The target is a DUF1818 domain-containing protein, with this sequence: MKIRTIQEGEGWRWGFDPNASDFPFLIGSEDWAVELTGAEFADFHRLSRELAQTVTAIAGELMEEEKICCELSSELIWLEIEGYAHAYGLRFILQQGRKVEGGWPAEMVPGLLSSLQTHS

The starting binder is a nanobody: EVQLLESGGGEVQPGGSLRLSCAASGFTLSDYFMSWYRQAPGKQREWVSIIVSNGNIAYAESVKGRFTISRDNAKNTLYLQMSSLRAEDTAVYYCARSLKPGGGFVGGKGNYYWGQGTLVTVKP

Here is the predicted structure of the unmutated complex.
């Protein structure tokens, strides 16, 4: 039996259950979670990385007080960041089937993104 | 020679729409980060929107849902579609290109090539 893995920090968690057939991945927080297919999680991971990279690339164009919105999507998931280049929230909408939404406020996003990059 | 020529400005009523164009020459537009900035009288120039070389887009929060940046690579032209215009959108709008291909910045903020600007006036 393969071991389920969970990564978590303040206000966020994500996990992988190699024994699950349909929805092996999970993203969420302490109070909520959404199960994802492998393809949905792959898009979530890729798009969140692209969003973070885009914000980093444009940060030099922004005054500290300027708020930004940046979004990316695939057929499976819509992702958006909103806030400051140094402190932004992240939210998502699953675009097929379940139509589930969720998100994290700005203080929780750096830990989540760092964990995704480290354990991908 | 790098040139950027904005057009499409004018007077409009609140709630109206305008489409700004920025014709680029001397470089391939899609190789660079392309931005719109604006400057209202007596105020600092502020960033409005950017399209990076791979096509990813970001907006200032103040224009989210109302403005759309796009580009036509065949025409080497950048666009800003503005809708639901408000009095606070009154400004000269500038097209800008990043200093380096692929969007890197050298030496700090504001190292762009700039157009001459096009005036947008939203009547009270």
């Amino acid at each position: 039996m393969k071991i389920r893995t969970i990564q978590e920090g303040e206000g966020w968690r994500w996990g992988f259950d190699p024994n699950a057939s349909d929805f092996p991945f999970l993203i969420g927080s302490e109070d909520w979670a959404v199960e994802l297919t492998g393809a949905e999680f792959a898009d979530f991971h890729r798009l969140s990385r692209e969003l973070a990279q885009t914000v980093t690339a444009i940060a030099g164009e922004l005054m500290e007080e300027e708020k930004i919105c940046c979004e990316l999507s695939s057929e499976l998931i819509w992702l958006e960041i909103e806030g400051y280049a140094h402190a932004y929230g992240l939210r998502f909408i699953l675009q097929q089937g379940r139509k589930v939404e969720g998100g994290w406020p700005a203080e929780m996003v750096p830990g989540l993104l760092s964990s995704l990059q480290t354990h991908s | 020679e790098v040139q950027l020529l904005e057009s499409g400005g004018g007077e409009v009523q609140p709630g109206g729409s305008l489409r700004l164009s920025c014709a680029a020459s001397g470089f391939t537009l899609s190789d660079y980060f392309m931005s719109w900035y604006r400057q209202a009288p007596g105020k600092q120039r502020e960033w409005v929107s950017i399209i990076v070389s791979n096509g990813n887009i970001a907006y200032a929060e103040s224009v989210k849902g109302r403005f759309t940046i796009s580009r036509d690579n065949a025409k080497n032209t950048l666009y800003l579609q503005m809708s639901s215009l408000r009095a606070e959108d009154t400004a000269v709008y500038y097209c800008a290109r990043s200093l380096k291909p692929g969007g890197g910045f050298v030496g700090g903020k504001g190292n762009y090539y700039w157009g001459q600007g096009t005036l947008v006036t939203v009547k009270p």

Every complex here is a computed model, and every binding outcome is a prediction drawn from those models, not a measurement.

We begin with N56L, numbering each chain sequentially, and this mutant scores far below the starting design, our parent. The binder's Asn56, in CDR2, hydrogen-bonds to Thr54 on a target helix. Leucine is similar in size but has no polar group to make that bond, which may be why the model no longer finds a convincing way to dock the binder.

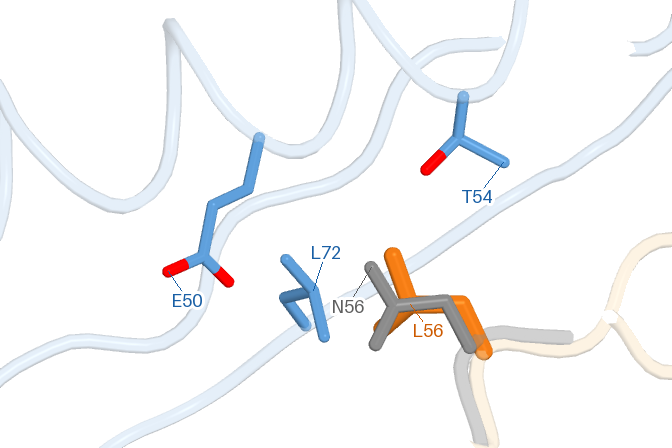
N56L, with the old side chain in gray, the new one in orange, and target residues Glu50, Thr54 and Leu72 in blue. The close-ups each come from a single predicted structure, whose polar contacts are dashed; some don't hold up in repeat predictions, and the text doesn't count them.

At the same position, N56Y has a strongly negative predicted effect, and the binder's placement is again uncertain. Tyrosine can hydrogen-bond, but its hydroxyl sits at the far end of a bulky ring, probably in the wrong place to replace asparagine's bond to the target's Thr54.

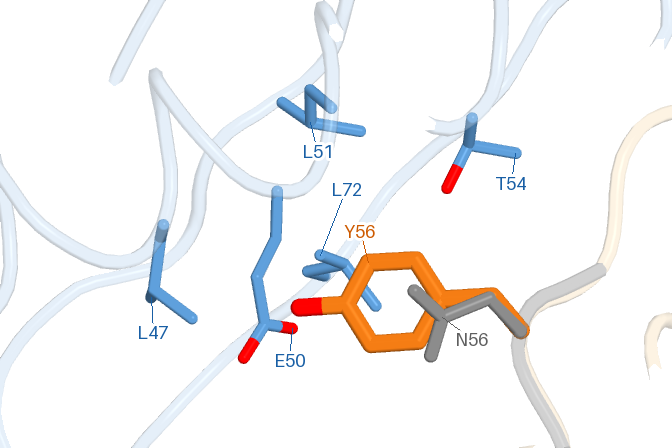
N56Y overlaid on the parent's pose, near target Leu47, Glu50, Leu51, Thr54 and Leu72.

Next we pair I57L in CDR2 with Y112H in CDR3, and the mutant scores about level with the parent. The binder's Ile57 only grazes the target's Cys70 and Glu71, and leucine does much the same, also brushing Cys69. Neither residue at binder position 112 keeps a lasting contact. The binder's Glu61 stops resting against the target's Cys69, with no evident net cost. The parent stays.

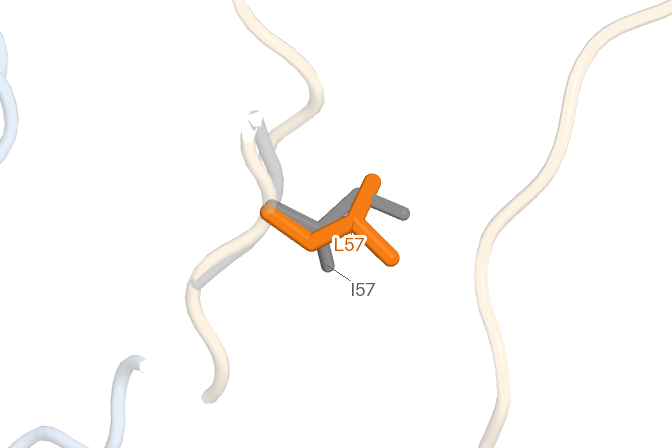
I57L, with no target residue near enough to be drawn.

For K109Q with Y112N, both in CDR3, the predicted effect is roughly neutral. The binder's Lys109 hydrogen-bonds to the backbone of Leu62 in a target loop, whereas glutamine lies against neighboring Met63, perhaps an even trade. Binder position 112 remains unengaged, and neither mutation is kept.

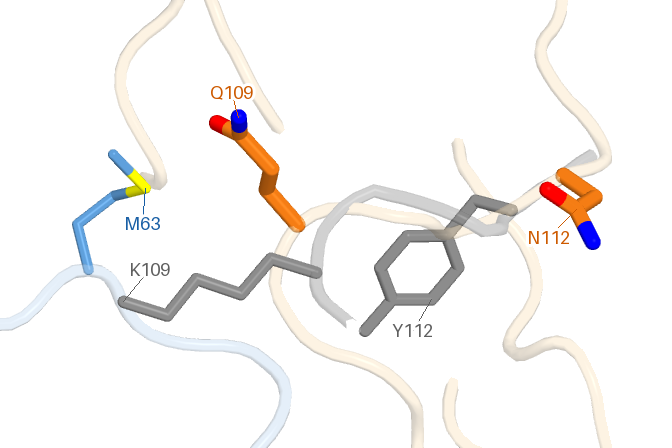
K109Q and Y112N with target Met63, the parent overlaid on the mutant's pose.

Now take N56Q, which scores far below the parent. Glutamine keeps the amide that asparagine offers the target's Thr54 and adds just one methylene, yet the model cannot place this binder reliably. The inference is that reach matters here as well as polarity.

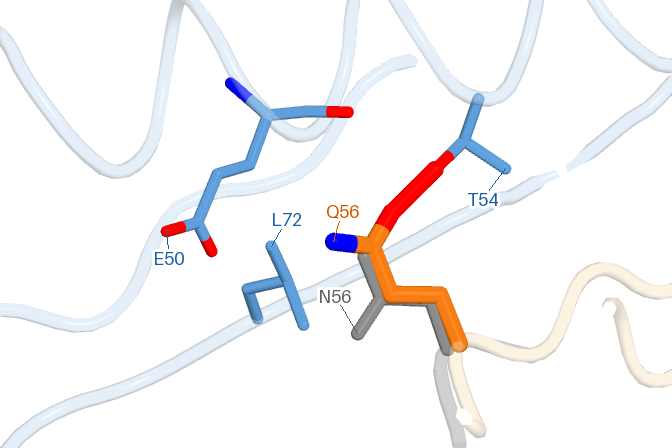
N56Q beside target Glu50, Thr54 and Leu72.

Combining I57T in CDR2 with K109P in CDR3 has a positive predicted effect. The binder's Thr57 only skims the target's Cys70. Proline gives up lysine's bond to the backbone of target Leu62 and sits lightly by Gly60 and Glu61, while the binder's own Glu61 comes off the target's Cys69. These contacts don't explain the gain. Proline may stiffen the loop usefully, but neither mutation is tested alone. Both go into the new parent.

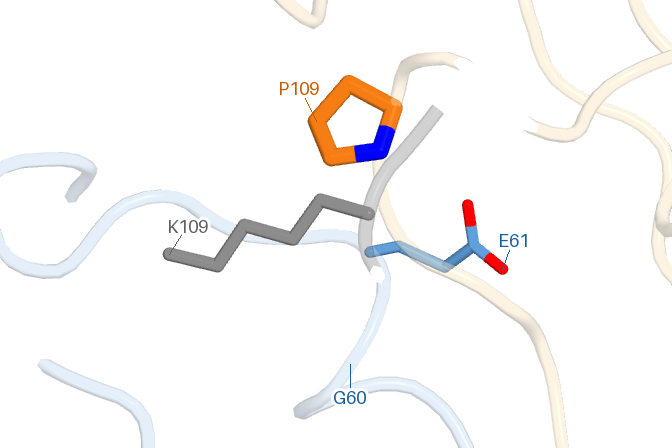
K109P with target Gly60 and Glu61, the parent overlaid on the mutant's pose.

On that background, I50V in CDR2 scores far below the parent. The binder's Ile50 nestles against Ile58 and Glu61 of the target helix. Valine is only one carbon smaller, but no dependable complex emerges, suggesting that this spot needs isoleucine's full nonpolar bulk.

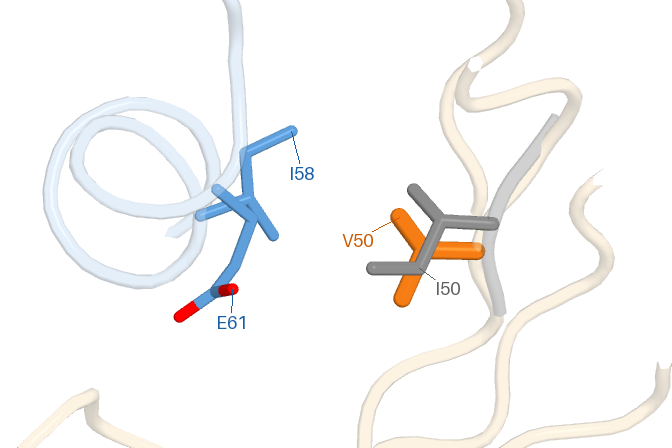
I50V beside target Ile58 and Glu61.

In CDR3, V106G scores above the parent and is carried forward. The binder's Val106 has no persistent contact, while glycine comes just within reach of the target's Gly60 and Glu61. Elsewhere, the binder's Trp47 loses a backbone hydrogen bond to the target's Glu66. So the benefit may lie in loop shape, since glycine allows backbone turns that branched valine resists.

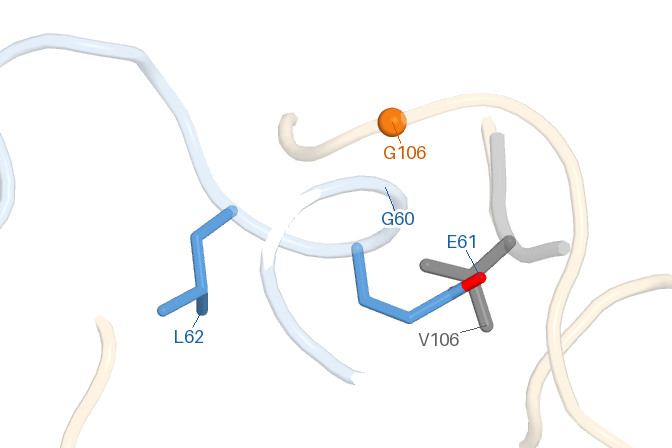
V106G with target Gly60, Glu61 and Leu62, the parent overlaid on the mutant's pose.

Staying in CDR3, we try L99K with K100W, and the predicted effect is negative. Neither position holds a contact with the target before or after, so the interface offers no explanation. An indirect effect on the loop is possible.

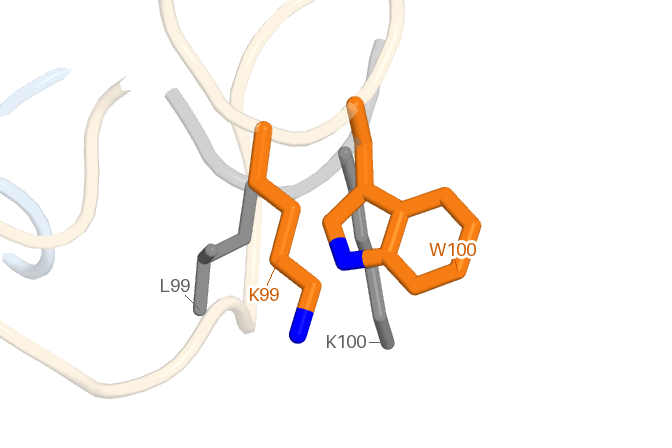
L99K and K100W, with no target residue near enough to be drawn.

The CDR3 mutant carrying S98R and G108V scores far below the parent. The binder's Ser98 only grazes the target's Glu61, whereas arginine lies against it, forms a salt bridge with it and hydrogen-bonds to the backbone of target Ala57. The binder's Glu61 also gains a backbone bond to target Lys67 and contact with Cys69. Val108, however, loses glycine's light touch on target Glu61 and Met63. Either larger side chain might distort the loop, and added contacts evidently don't guarantee a better prediction.

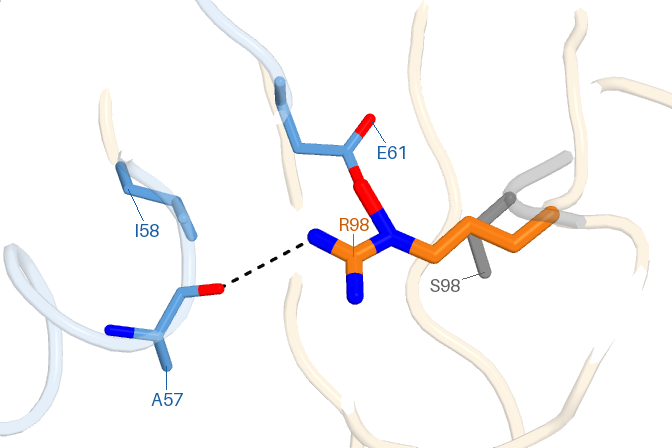
S98R beside target Ala57, Ile58 and Glu61.

With I50N in CDR2 and G104E in CDR3, the predicted effect is strongly negative, and the docking becomes uncertain. Asparagine puts a polar amide where the binder's Ile50 meets the target's Ile58 and Glu61. Glutamate brings a negative charge to where the backbone of the binder's Gly104 bonds to that same acidic Glu61. Either mismatch could be responsible.

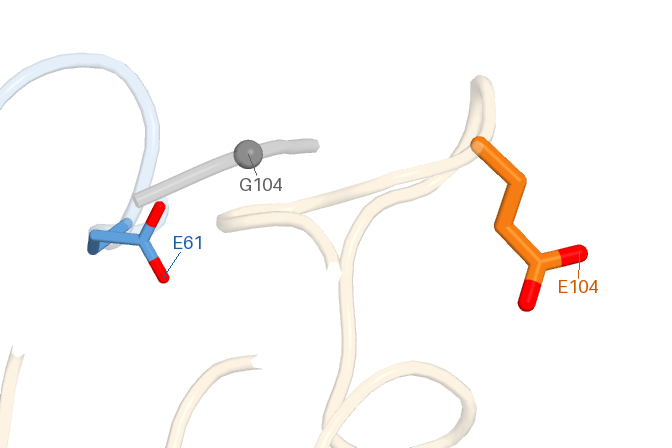
G104E overlaid on the parent's pose, near target Glu61.

G103L together with G107A also scores far below the parent. Both CDR3 glycines lie lightly against the target's Glu61, and Gly107 brushes target Gly60 as well. With side chains added, the model settles on no trustworthy arrangement. The loop may need the clearance or flexibility of glycine, though we can't say at which position.

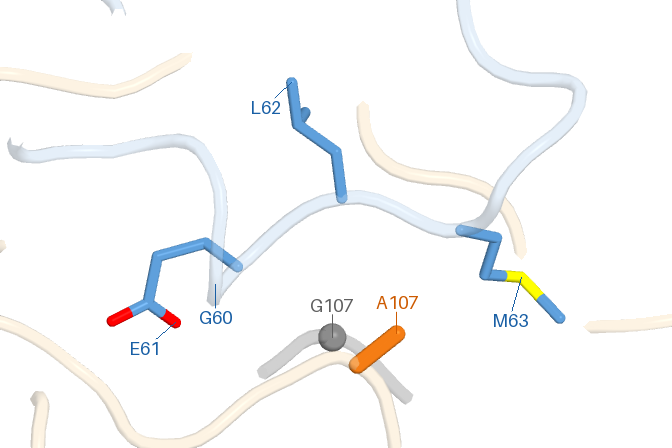
G107A beside target Gly60, Glu61, Leu62 and Met63.

Pair G103Y with Y112K, and the predicted effect is large and negative. In the current parent, the binder's Tyr112 leans on the target's Glu61 and hydrogen-bonds to its backbone. Lysine swaps this for a salt bridge, while Tyr103 loses glycine's faint contact with the same residue. The binder gains hydrogen bonds from Tyr37 to target Glu61 and from its own Glu61 backbone to target Lys67, but its Asn56 loses a bond to target Glu50. Such scattered changes suggest a shifted fit, which either mutation could cause.

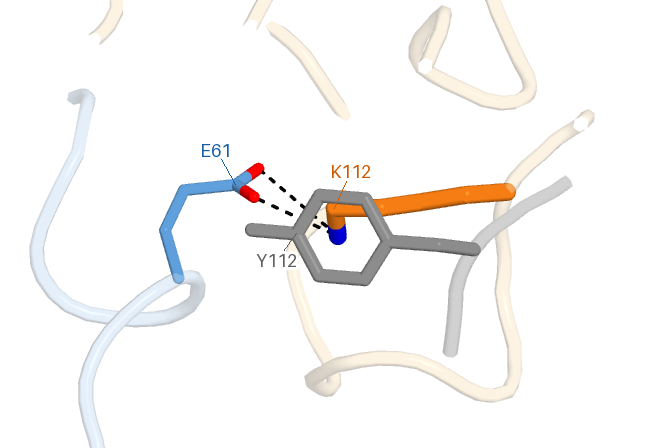
Y112K beside target Glu61.

Back in CDR2, I50N with Y59D scores far below the parent and yields no reliable binding geometry. The binder's Tyr59 bonds backbone to backbone with Cys69 on a target strand, something aspartate could in principle still do. Losing Ile50's fit against target Ile58 and Glu61 is a plausible cause, given the valine result, but Y59D may contribute.

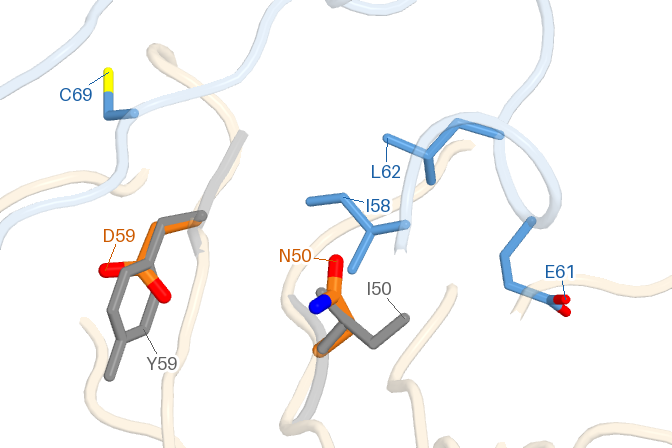
Y59D and I50N overlaid on the parent's pose, near target Ile58, Glu61, Leu62 and Cys69.

Now V52I in CDR2 comes with F105G in CDR3, and the mutant scores above the parent. The binder's Val52 scarcely reaches the target's Ile58, while the longer isoleucine settles against it, a good nonpolar match. Binder position 105 just grazes target Glu61 with or without its ring, and the binder's Pro109 now rests on target Met63. Fuller packing and a freer loop may both help. This mutant becomes the parent.

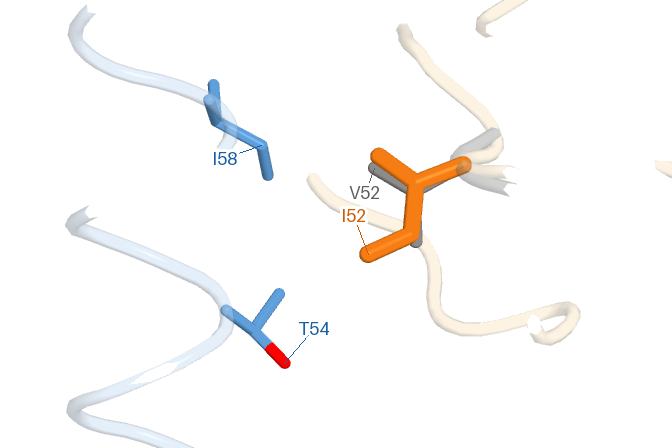
V52I beside target Thr54 and Ile58.

For N56S with G107Y, the predicted effect is negative. The parent's Asn56 hydrogen-bonds to the target's Glu50 and Thr54; serine sits against Thr54 and keeps that bond but loses Glu50. In CDR3, Tyr107 spreads over target Glu61, Leu62 and Met63, where glycine only brushed Gly60. Meanwhile, the binder's Ala58 comes off target Cys70, and its Pro109 comes off Met63. The ring's new contacts apparently don't repay these losses.

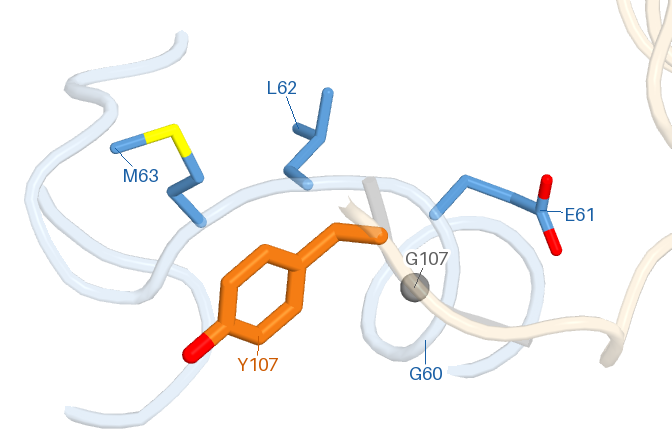
G107Y beside target Gly60, Glu61, Leu62 and Met63.

F33R in CDR1, combined with N56H, scores far below the parent. Like the binder's Phe33, arginine lies against target Ala57 and Glu61, and it adds a bond to the Ala57 backbone and a salt bridge to Glu61. His56 bonds to target Thr54 and presses on it and Leu72, but loses Glu50. The binder's Tyr112 gains a hydrogen bond to target Glu61, and its Trp47 trades packing for a backbone bond at target Glu66. Its Ile52 and Pro109, though, lose their hold on target Ile58 and Met63, respectively. Histidine's bulk would fit the pattern at position 56, but we can't clear the arginine.

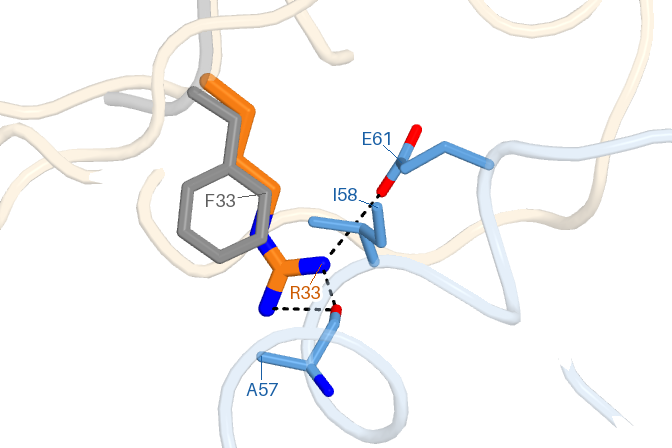
F33R beside target Ala57, Ile58 and Glu61.

The best design overall therefore carries V52I, I57T, F105G, V106G and K109P. It scores far above the start, and its interface is modeled with confidence. Here is its sequence: EVQLLESGGGEVQPGGSLRLSCAASGFTLSDYFMSWYRQAPGKQREWVSIIISNGNTAYAESVKGRFTISRDNAKNTLYLQMSSLRAEDTAVYYCARSLKPGGGGGGGPGNYYWGQGTLVTVKP

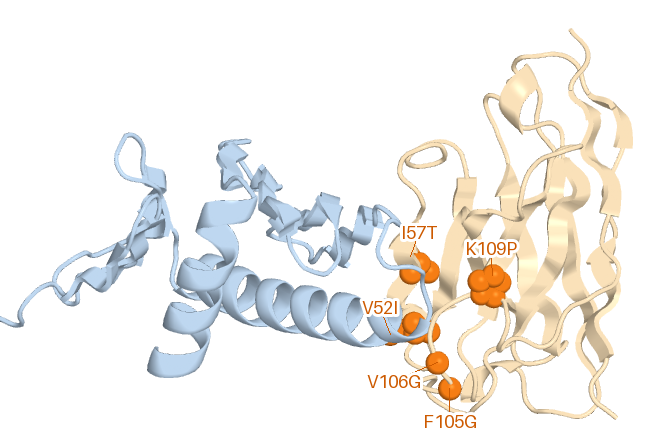
The final complex, with the target in pale blue, the binder in pale orange and side chains that differ from the start as orange spheres.

So what does this target want? Along its helix, the predictions favor close nonpolar packing: the binder's Phe33 against target Ala57 and Glu61, and isoleucines at binder positions 50 and 52 against target Ile58. At binder position 56 they favor a short polar side chain, with asparagine reaching target Glu50 and Thr54.

On the target's strands and adjoining loop, the modeled interface rests on the binder's Trp47 against Leu62, Glu66 and Ile68, its Ala58 against Cys70, its Tyr59 backbone bonded to Cys69, and its Lys64 salt-bridged to Glu80 and Glu82. None of these is mutated alone, so their preferences are read from the structure.

In CDR3, the predictions favor a glycine-rich loop, with the Gly104 backbone and Tyr112 bonding to target Glu61, and Pro109 resting on target Met63. They disfavor shrinking binder position 50 or making position 56 longer or nonpolar. Mutants that add side chains at binder glycines 103, 104, 107 or 108, or that gain a salt bridge to target Glu61, all score below their parents, although each carries a second mutation. Around that glutamate, the predictions lean toward small residues and backbone contacts over added bulk or charge.